# Substitutions in a helical minibinder against ribosomal protein S24e

A loop phenylalanine, contacted by side chains from all three helices of an 80-residue minibinder, was the most distinctive residue of the site studied on 30S ribosomal protein S24e from Candidatus Parvarchaeota. All structures and binding outcomes described here were computed, not measured.

Target sequence: MKLEVTGESSNEFFDRKTVDFYVDFEKGEKVKLLDARKELSEKYKDGMLVVLTLKNMFGLRRMKGVAQLYSNETVAKSVLPRYVLKKNGLIEDAKEKEKK

Starting binder sequence: GDDEEDEREARALAAAVKRAFYDLNRKMNEKDPERWEQWEGHFERAEEIANDVYKNASPRRAPVGMRAILRLLEKFLDLV

This is the structural model for those sequences.
């Protein structure tokens, strides 16, 4: 697979960046979210990288993705859905008591 | 009010806005994780507005902007 970053924007309120990217893949190649996260993490080493979406582009051998880079892990875990964090391998099911 | 008072109020409201985002995330995770997909566009927009107020609003405008966001998030919390 080949990953290309196409844009970045910042949210200073949450101390994060949003990264837009494409993944070009070969016929029969299966690109997983964790593969994209690993590649992006090599490009963005200062922070916690979370892939939000990775979707096939109709009629192309290309996926469109959106990721976020957080400087503070606590913030990321407080604003992101649990299922997104789990997909990225950033949390496990924990026996935590949560407030309603 | 003067700029110092407005900035102090804006910081307090910004903290409240952050807490509201965190509470909303917690409730959505507890109640129905699939609803996040339906709501993520709204959350993204609200987060971008909060960033814009944080970065760009004058001291006089910042508390107004933060209060508006807080009201919006409080309405979302009622819908969850």
């Amino acid at each position: 697979m080949k990953l290309e970053v196409t844009g970045e924007s910042s949210n200073e309120f949450f101390d994060r960046k949003t990264v837009d990217f494409y993944v070009d893949f070969e016929k029969g190649e299966k690109v997983k979210l964790l593969d994209a996260r690993k590649e992006l993490s090599e490009k963005y080493k200062d922070g916690m990288l979370v892939v939000l979406t990775l979707k096939n582009m109709f009629g192309l051998r290309r996926m469109k993705g959106v990721a976020q880079l957080y400087s503070n892990e606590t913030v990321a875990k407080s604003v992101l859905p649990r299922y997104v964090l789990k997909k990225n391998g950033l949390i496990e099911d924990a026996k935590e008591k949560e407030k309603k | 009010g003067d700029d110092e008072e407005d900035e102090r109020e804006a910081r307090a409201l910004a903290a409240a806005v952050k807490r509201a985002f965190y509470d909303l995330n917690r409730k959505m995770n507890e109640k129905d994780p699939e609803r996040w997909e339906q709501w993520e566009g709204h959350f993204e927009r609200a987060e971008e507005i909060a960033n814009d107020v944080y970065k760009n609003a004058s001291p006089r405008r910042a508390p107004v902007g933060m209060r508006a966001i807080l009201r919006l998030l409080e309405k979302f919390l009622d819908l969850v």

That phenylalanine, target F13, lay among binder residues V17, K18 and F21 of helix 1, A50 and Y54 of helix 2, and M66 of helix 3. Binder E47, N51 and K55 also engaged the surrounding target segment, S10 to R16. A second patch, target S78 to Y83, met binder Y22, N25, N29 and W36. Each candidate was made from the running best, initially the starting design, and compared with it.

## N51G

N51G, in helix 2, was disfavored by the calculation. The asparagine had hydrogen-bonded to the backbone of target S10, E12 and F13 and rested against N11, whereas glycine only grazed N11 and F13. Binder K55 also lost target E12, although binder E37 gained target Y83. Removing the amide probably released a polar anchor on the loop.

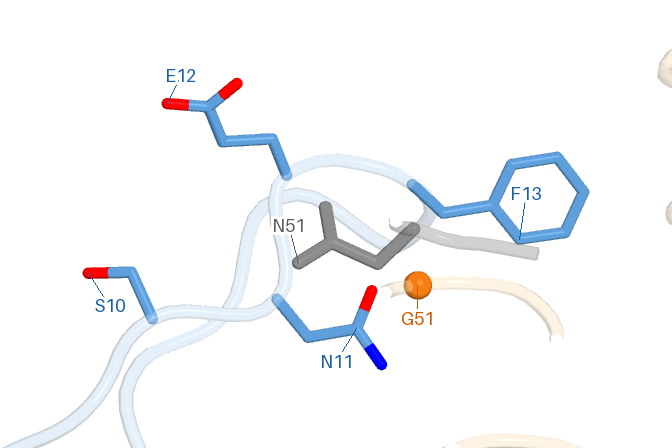
N51G beside target S10, N11, E12 and F13, with the old side chain in gray, the new residue in orange and the target residues in blue. Here and below, any dashes link polar atoms that lie close in one sampled model; a bond that most other predictions lack is treated as absent in the text.

## E47Q

The calculation strongly favored E47Q, in helix 2. Both residues lay against target F14 and hydrogen-bonded to target N11 through their own backbone, but the salt bridge to target R16 became a hydrogen bond. These contacts did not explain so large a gain; a neutral amide may cost less to shield from water beside an aromatic ring than a carboxylate does. E47Q became the running best and was carried forward.

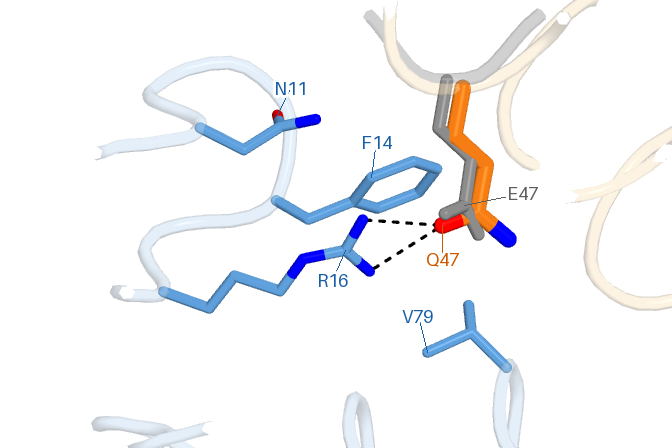
E47Q with target N11, F14, R16 and V79.

## A50F

A50F was strongly disfavored. In the running best, this helix 2 alanine set its methyl group directly against target F13. With phenylalanine, the binder could not be placed reliably on the target, so no new contacts could be assigned. The added ring probably competed for the space that F13 occupied.

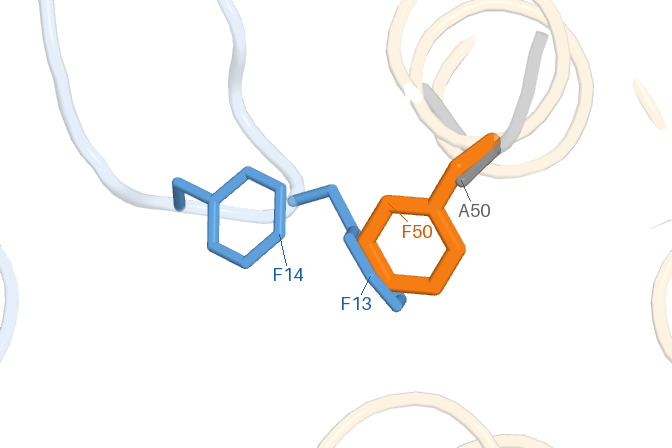
A50F laid onto the earlier design's pose, with target F13 and F14.

## K55Q

Glutamine in place of K55, in helix 2, was disfavored. It touched target E12 as lysine had, and binder E48 gained a salt bridge to target R16. No lost contact accounted for the result, although removing a positive charge near E12 may have weakened a longer-range attraction.

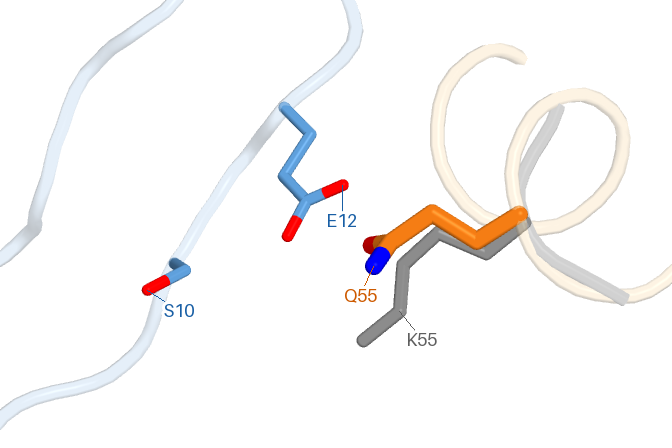
K55Q near target S10 and E12.

## E40N

The calculation disfavored E40N, in helix 2. The glutamate had hydrogen-bonded to target Y83, while the shorter asparagine made no lasting contact, suggesting a loss of reach. Binder W36 gained packing with target L52 and a hydrogen bond to the V79 backbone. However, binder F21 and N25 lost their packing against target F13 and S78, respectively, and binder N29 lost its bond to the target R82 backbone.

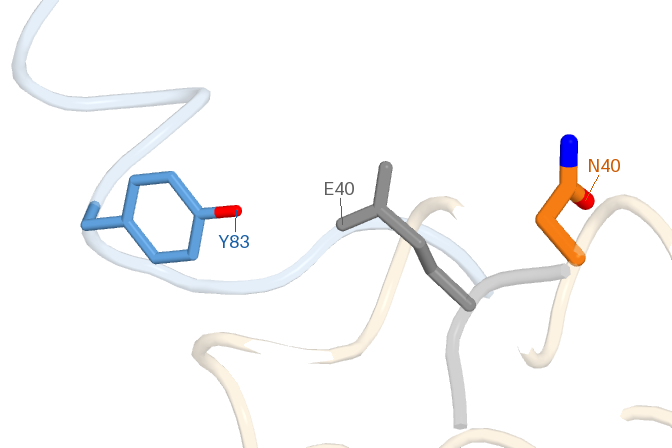
E40N and target Y83.

## A50N

Asparagine at binder position 50 was strongly disfavored. The alanine's contact with target F13 gave way to a complex of uncertain geometry. Asparagine is much smaller than phenylalanine, but it still adds bulk, and it would put a polar amide against a nonpolar ring. Either feature could have contributed.

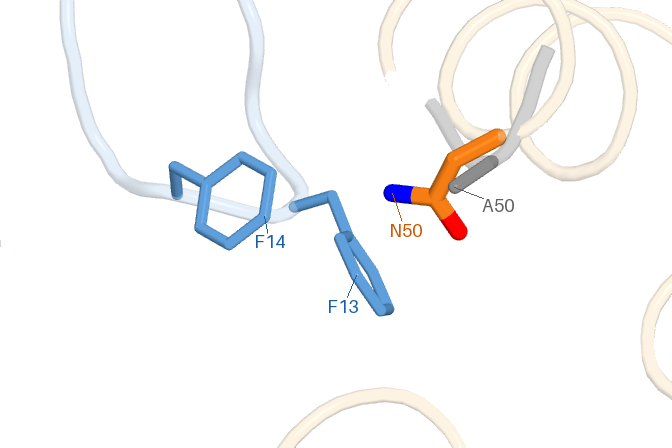
A50N superimposed on the earlier design's pose, beside target F13 and F14.

## N25Y

N25Y, in helix 1, was disfavored by a wide margin. The asparagine had hydrogen-bonded to the backbone of target S78 and L80 and lain against S78 and V79; tyrosine kept only the V79 contact. Binder N29 picked up a bond to the L80 backbone, but binder F21 lost target F13 and binder E40 lost target Y83. The bulky ring apparently could not replace a compact amide against the target's main chain.

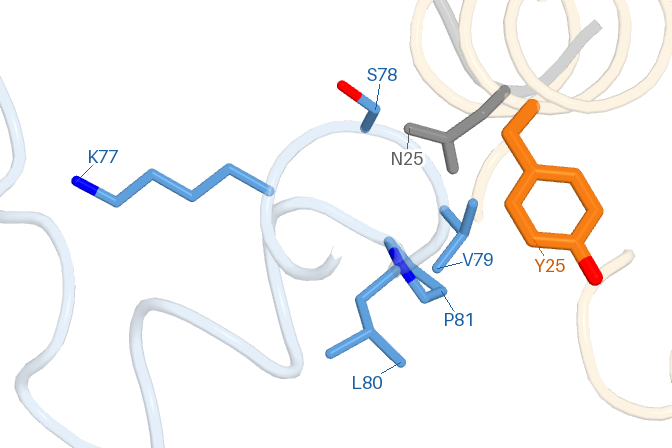
N25Y alongside target K77, S78, V79, L80 and P81.

## F21L

The calculation strongly disfavored F21L. This helix 1 phenylalanine had spanned target F13 and F14, whereas leucine reached only F14. A new salt bridge from binder E48 to target R16 did not compensate. Because leucine is also hydrophobic, the result suggested that the breadth and aromatic face of the ring mattered.

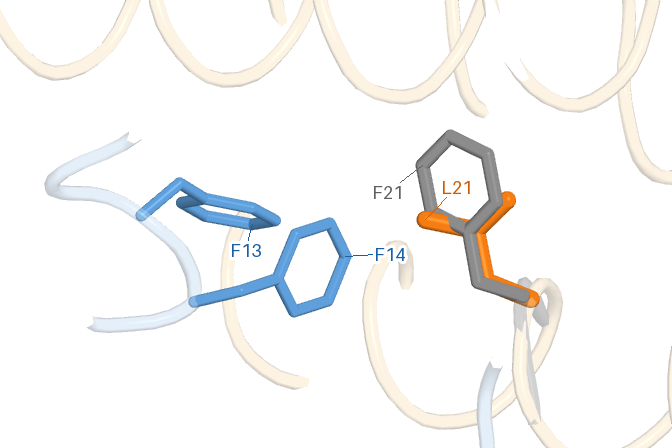
F21L with target F13 and F14.

## N51R

Arginine at binder position 51 was heavily disfavored. It kept the hydrogen bond to the target S10 backbone and the contact with N11, but lost the bonds to the E12 and F13 backbone. Binder K55 again parted from E12. Together with N51G, this suggested that the loop suited a short amide able both to donate and to accept hydrogen bonds, whereas arginine's long side chain only donates.

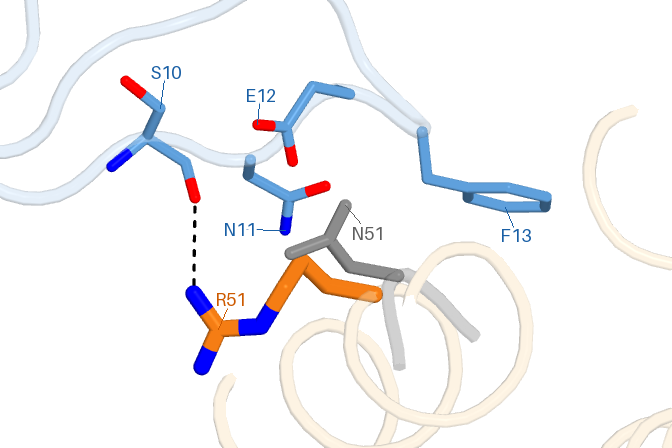
N51R beside target S10, N11, E12 and F13.

## V17W

V17W, in helix 1, was strongly disfavored by the calculation. Valine had formed part of the pocket around target F13, and the tryptophan candidate yielded no dependable arrangement of the two proteins. Crowding by the large indole ring was a plausible cause, though there were no reliable contacts to confirm it.

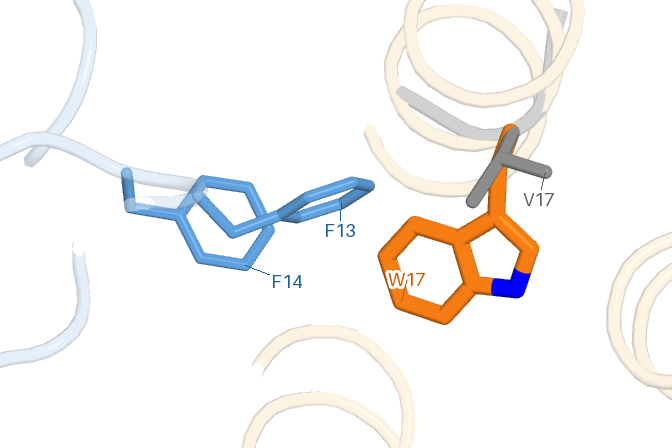
V17W with target F13 and F14.

## A50L

A50L was sharply disfavored. Where alanine had fitted against target F13, leucine left the binder's placement unresolved. Aromatic, polar and aliphatic replacements had now given the same result at this position, which pointed to their greater size as the shared problem.

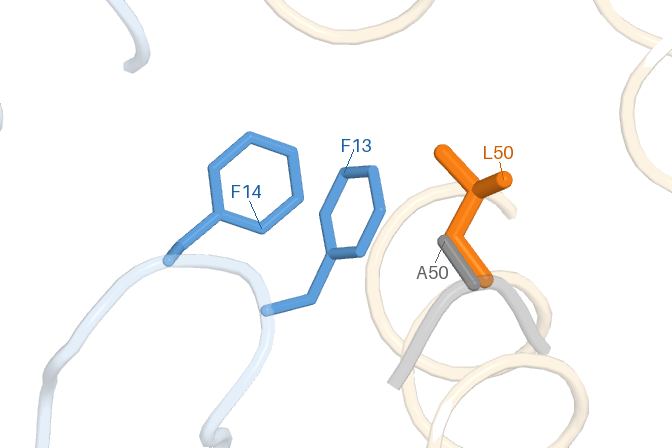
A50L overlaid on the earlier design's pose, with target F13 and F14.

## M66G

The calculation disfavored M66G, in helix 3. Methionine had reached target F13, and glycine made no stable contact. Binder F21 also lost F13, and binder Y54 and K55 lost target E12. In exchange, binder Y22 met target F14, and binder E48 bonded to target N11 and R16. The substitution probably opened one wall of the pocket, and glycine may also have loosened the helix.

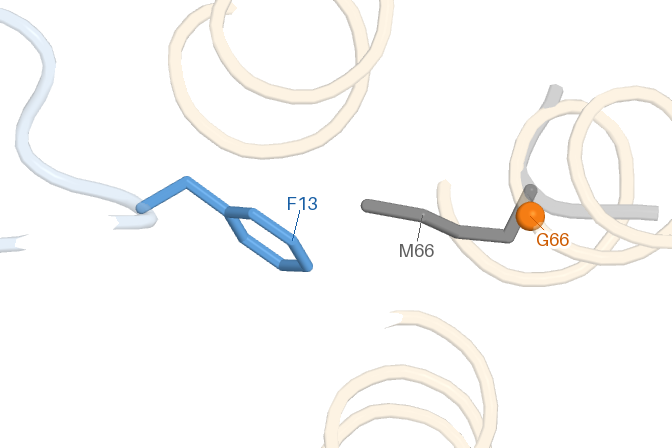
M66G and target F13.

## F43A

Shortening F43 to alanine, in helix 2, was disfavored. The ring had rested on target V79, while alanine had no persistent partner on the target. Binder F21 also lost its contact with target F13, so F43 may have both covered V79 and supported the packing of other binder side chains.

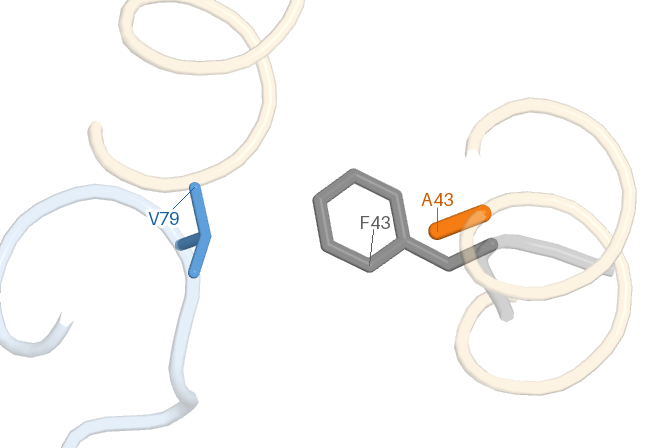
F43A next to target V79.

## F43W

Tryptophan at the same position was also disfavored. It preserved the packing against target V79 and added a hydrogen bond to that residue's backbone, while binder E37 gained a contact with target Y83. The contacts therefore did not explain the outcome. With both a smaller and a larger residue disfavored, phenylalanine appeared to be the closest fit of those tried.

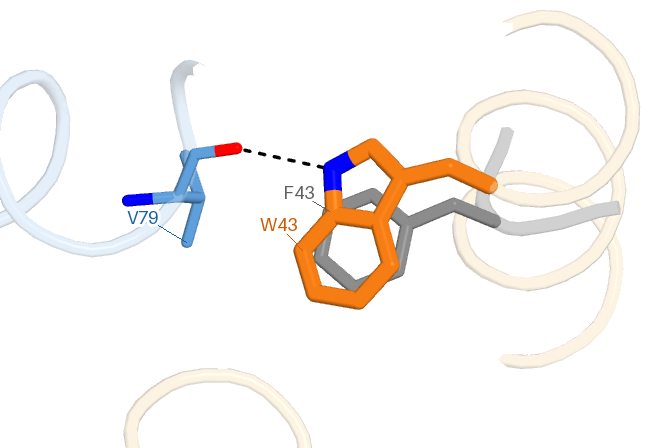
F43W next to target V79.

## Y54F

Y54F, which removed a hydroxyl group in helix 2, was disfavored by the calculation. The ring still lay against target E12 and F13. Elsewhere, binder W36 lost target Y83, and binder E48 formed a salt bridge with target R16. The local contacts offered no explanation, although tyrosine's polar tip may better suit a pocket rim next to a glutamate.

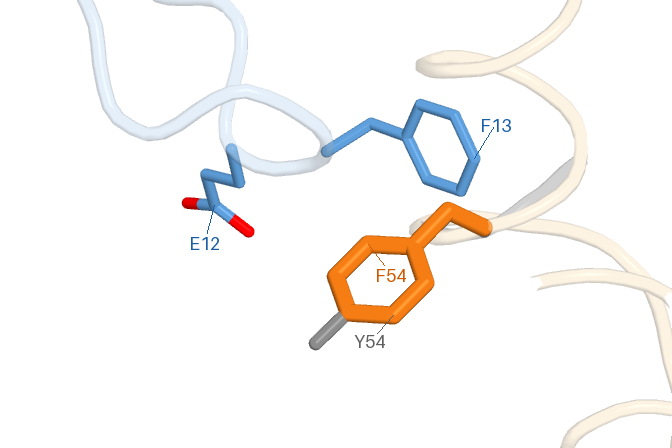
Y54F with target E12 and F13.

## V17A

V17A was favored by the calculation. Valine had pressed against target F13, whereas alanine only brushed it. Binder E48 gained the salt bridge to target R16, but this had also appeared in disfavored candidates and was unlikely to be the whole explanation. Taken with V17W, the result suggested that F13 benefited from more room here; alanine's greater helix propensity may also have helped. E47Q+V17A became the running best and was carried forward.

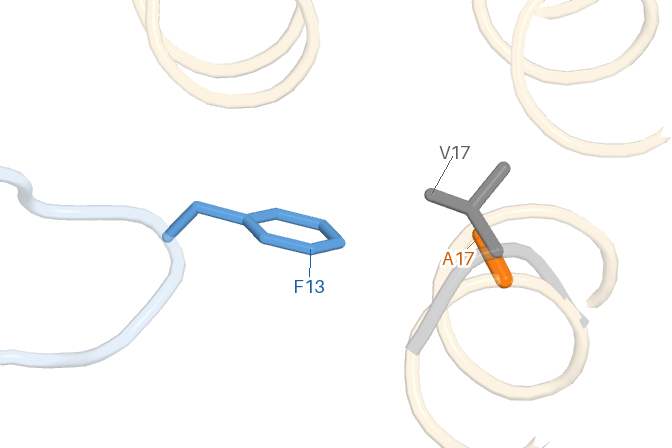
V17A and target F13.

## A46L

The calculation disfavored A46L, in helix 2. Neither alanine nor leucine made sustained contact with the target. Nevertheless, binder W36 and F43 lost target Y83 and V79, respectively, while binder Y22 gained target F14 and binder N29 bonded to the target L80 backbone. The larger side chain probably acted indirectly, by disturbing packing within the binder.

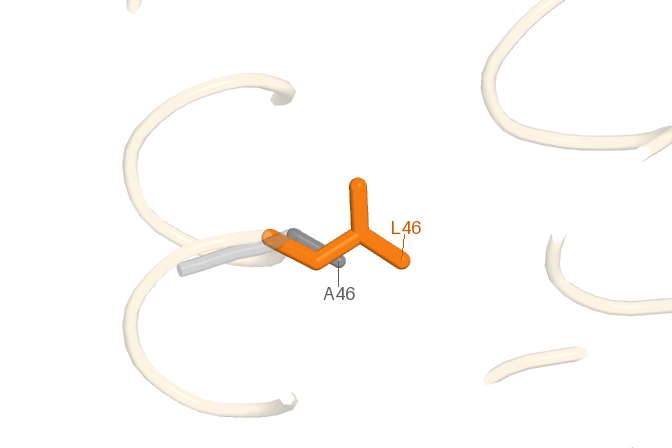
A46L, with no target residue close enough to be drawn.

## H42R

H42R, in helix 2, was neither clearly favored nor disfavored, and it was not retained. Neither histidine nor arginine engaged the target consistently. The salt bridge between binder E48 and target R16 disappeared at no evident cost, a further sign that it contributed little.

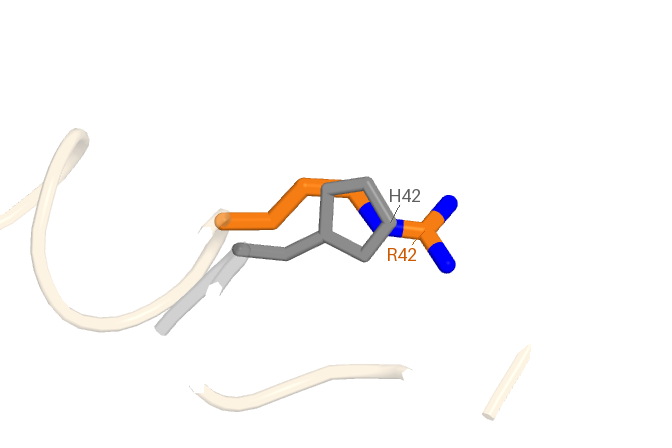
H42R, with no target residue near enough to be shown.

## E47Q+V17A and the requirements of the site

The best design overall was E47Q+V17A. The calculation strongly favored it over the starting design, and its interface was predicted with confidence.

Final binder sequence: GDDEEDEREARALAAAAKRAFYDLNRKMNEKDPERWEQWEGHFERAQEIANDVYKNASPRRAPVGMRAILRLLEKFLDLV

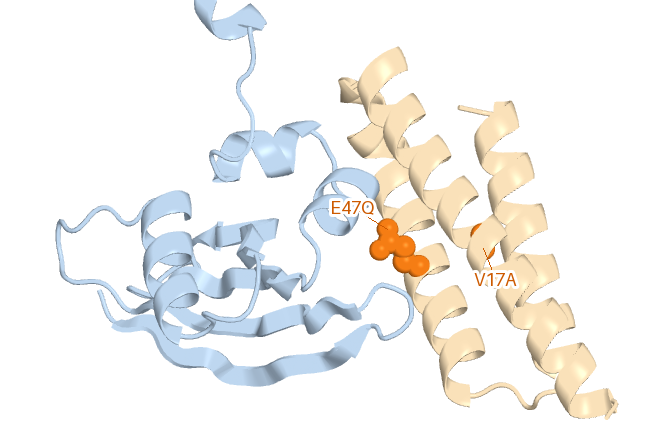
The whole final complex, with the target in pale blue, the binder in pale orange and the side chains changed by E47Q+V17A as orange spheres.

The predictions favored a hydrophobic pocket that enclosed target F13 without crowding it. On the binder, this meant phenylalanine at 21 to span target F13 and F14, tyrosine at 54, methionine at 66, and small alanines at 17 and 50. Binder K18, which was never varied, also lay against F13 and hydrogen-bonded to its backbone in the final design.

Neutral amides were preferred at three polar positions of the binder: N51 against the target backbone at S10, E12 and F13, N25 against the backbone at target L80, and Q47 beside target F14 and R16. Charged residues were preferred at binder E40, which reached target Y83, and binder K55, next to target E12. At the second patch, binder F43 was favored against target V79, alongside contacts from the untested binder residues Y22, N29 and W36.

The changes most harmful to predicted binding were added bulk at binder positions 17 and 50, replacement of N25 or N51 with a much larger residue, and loss of the ring at 21. Glycine at 51 or 66, resizing F43 and enlarging A46 carried smaller penalties. An extra hydrogen bond or salt bridge did not by itself signal improvement; the predictions appeared to favor side chains sized to the space around F13 and to the target's exposed backbone.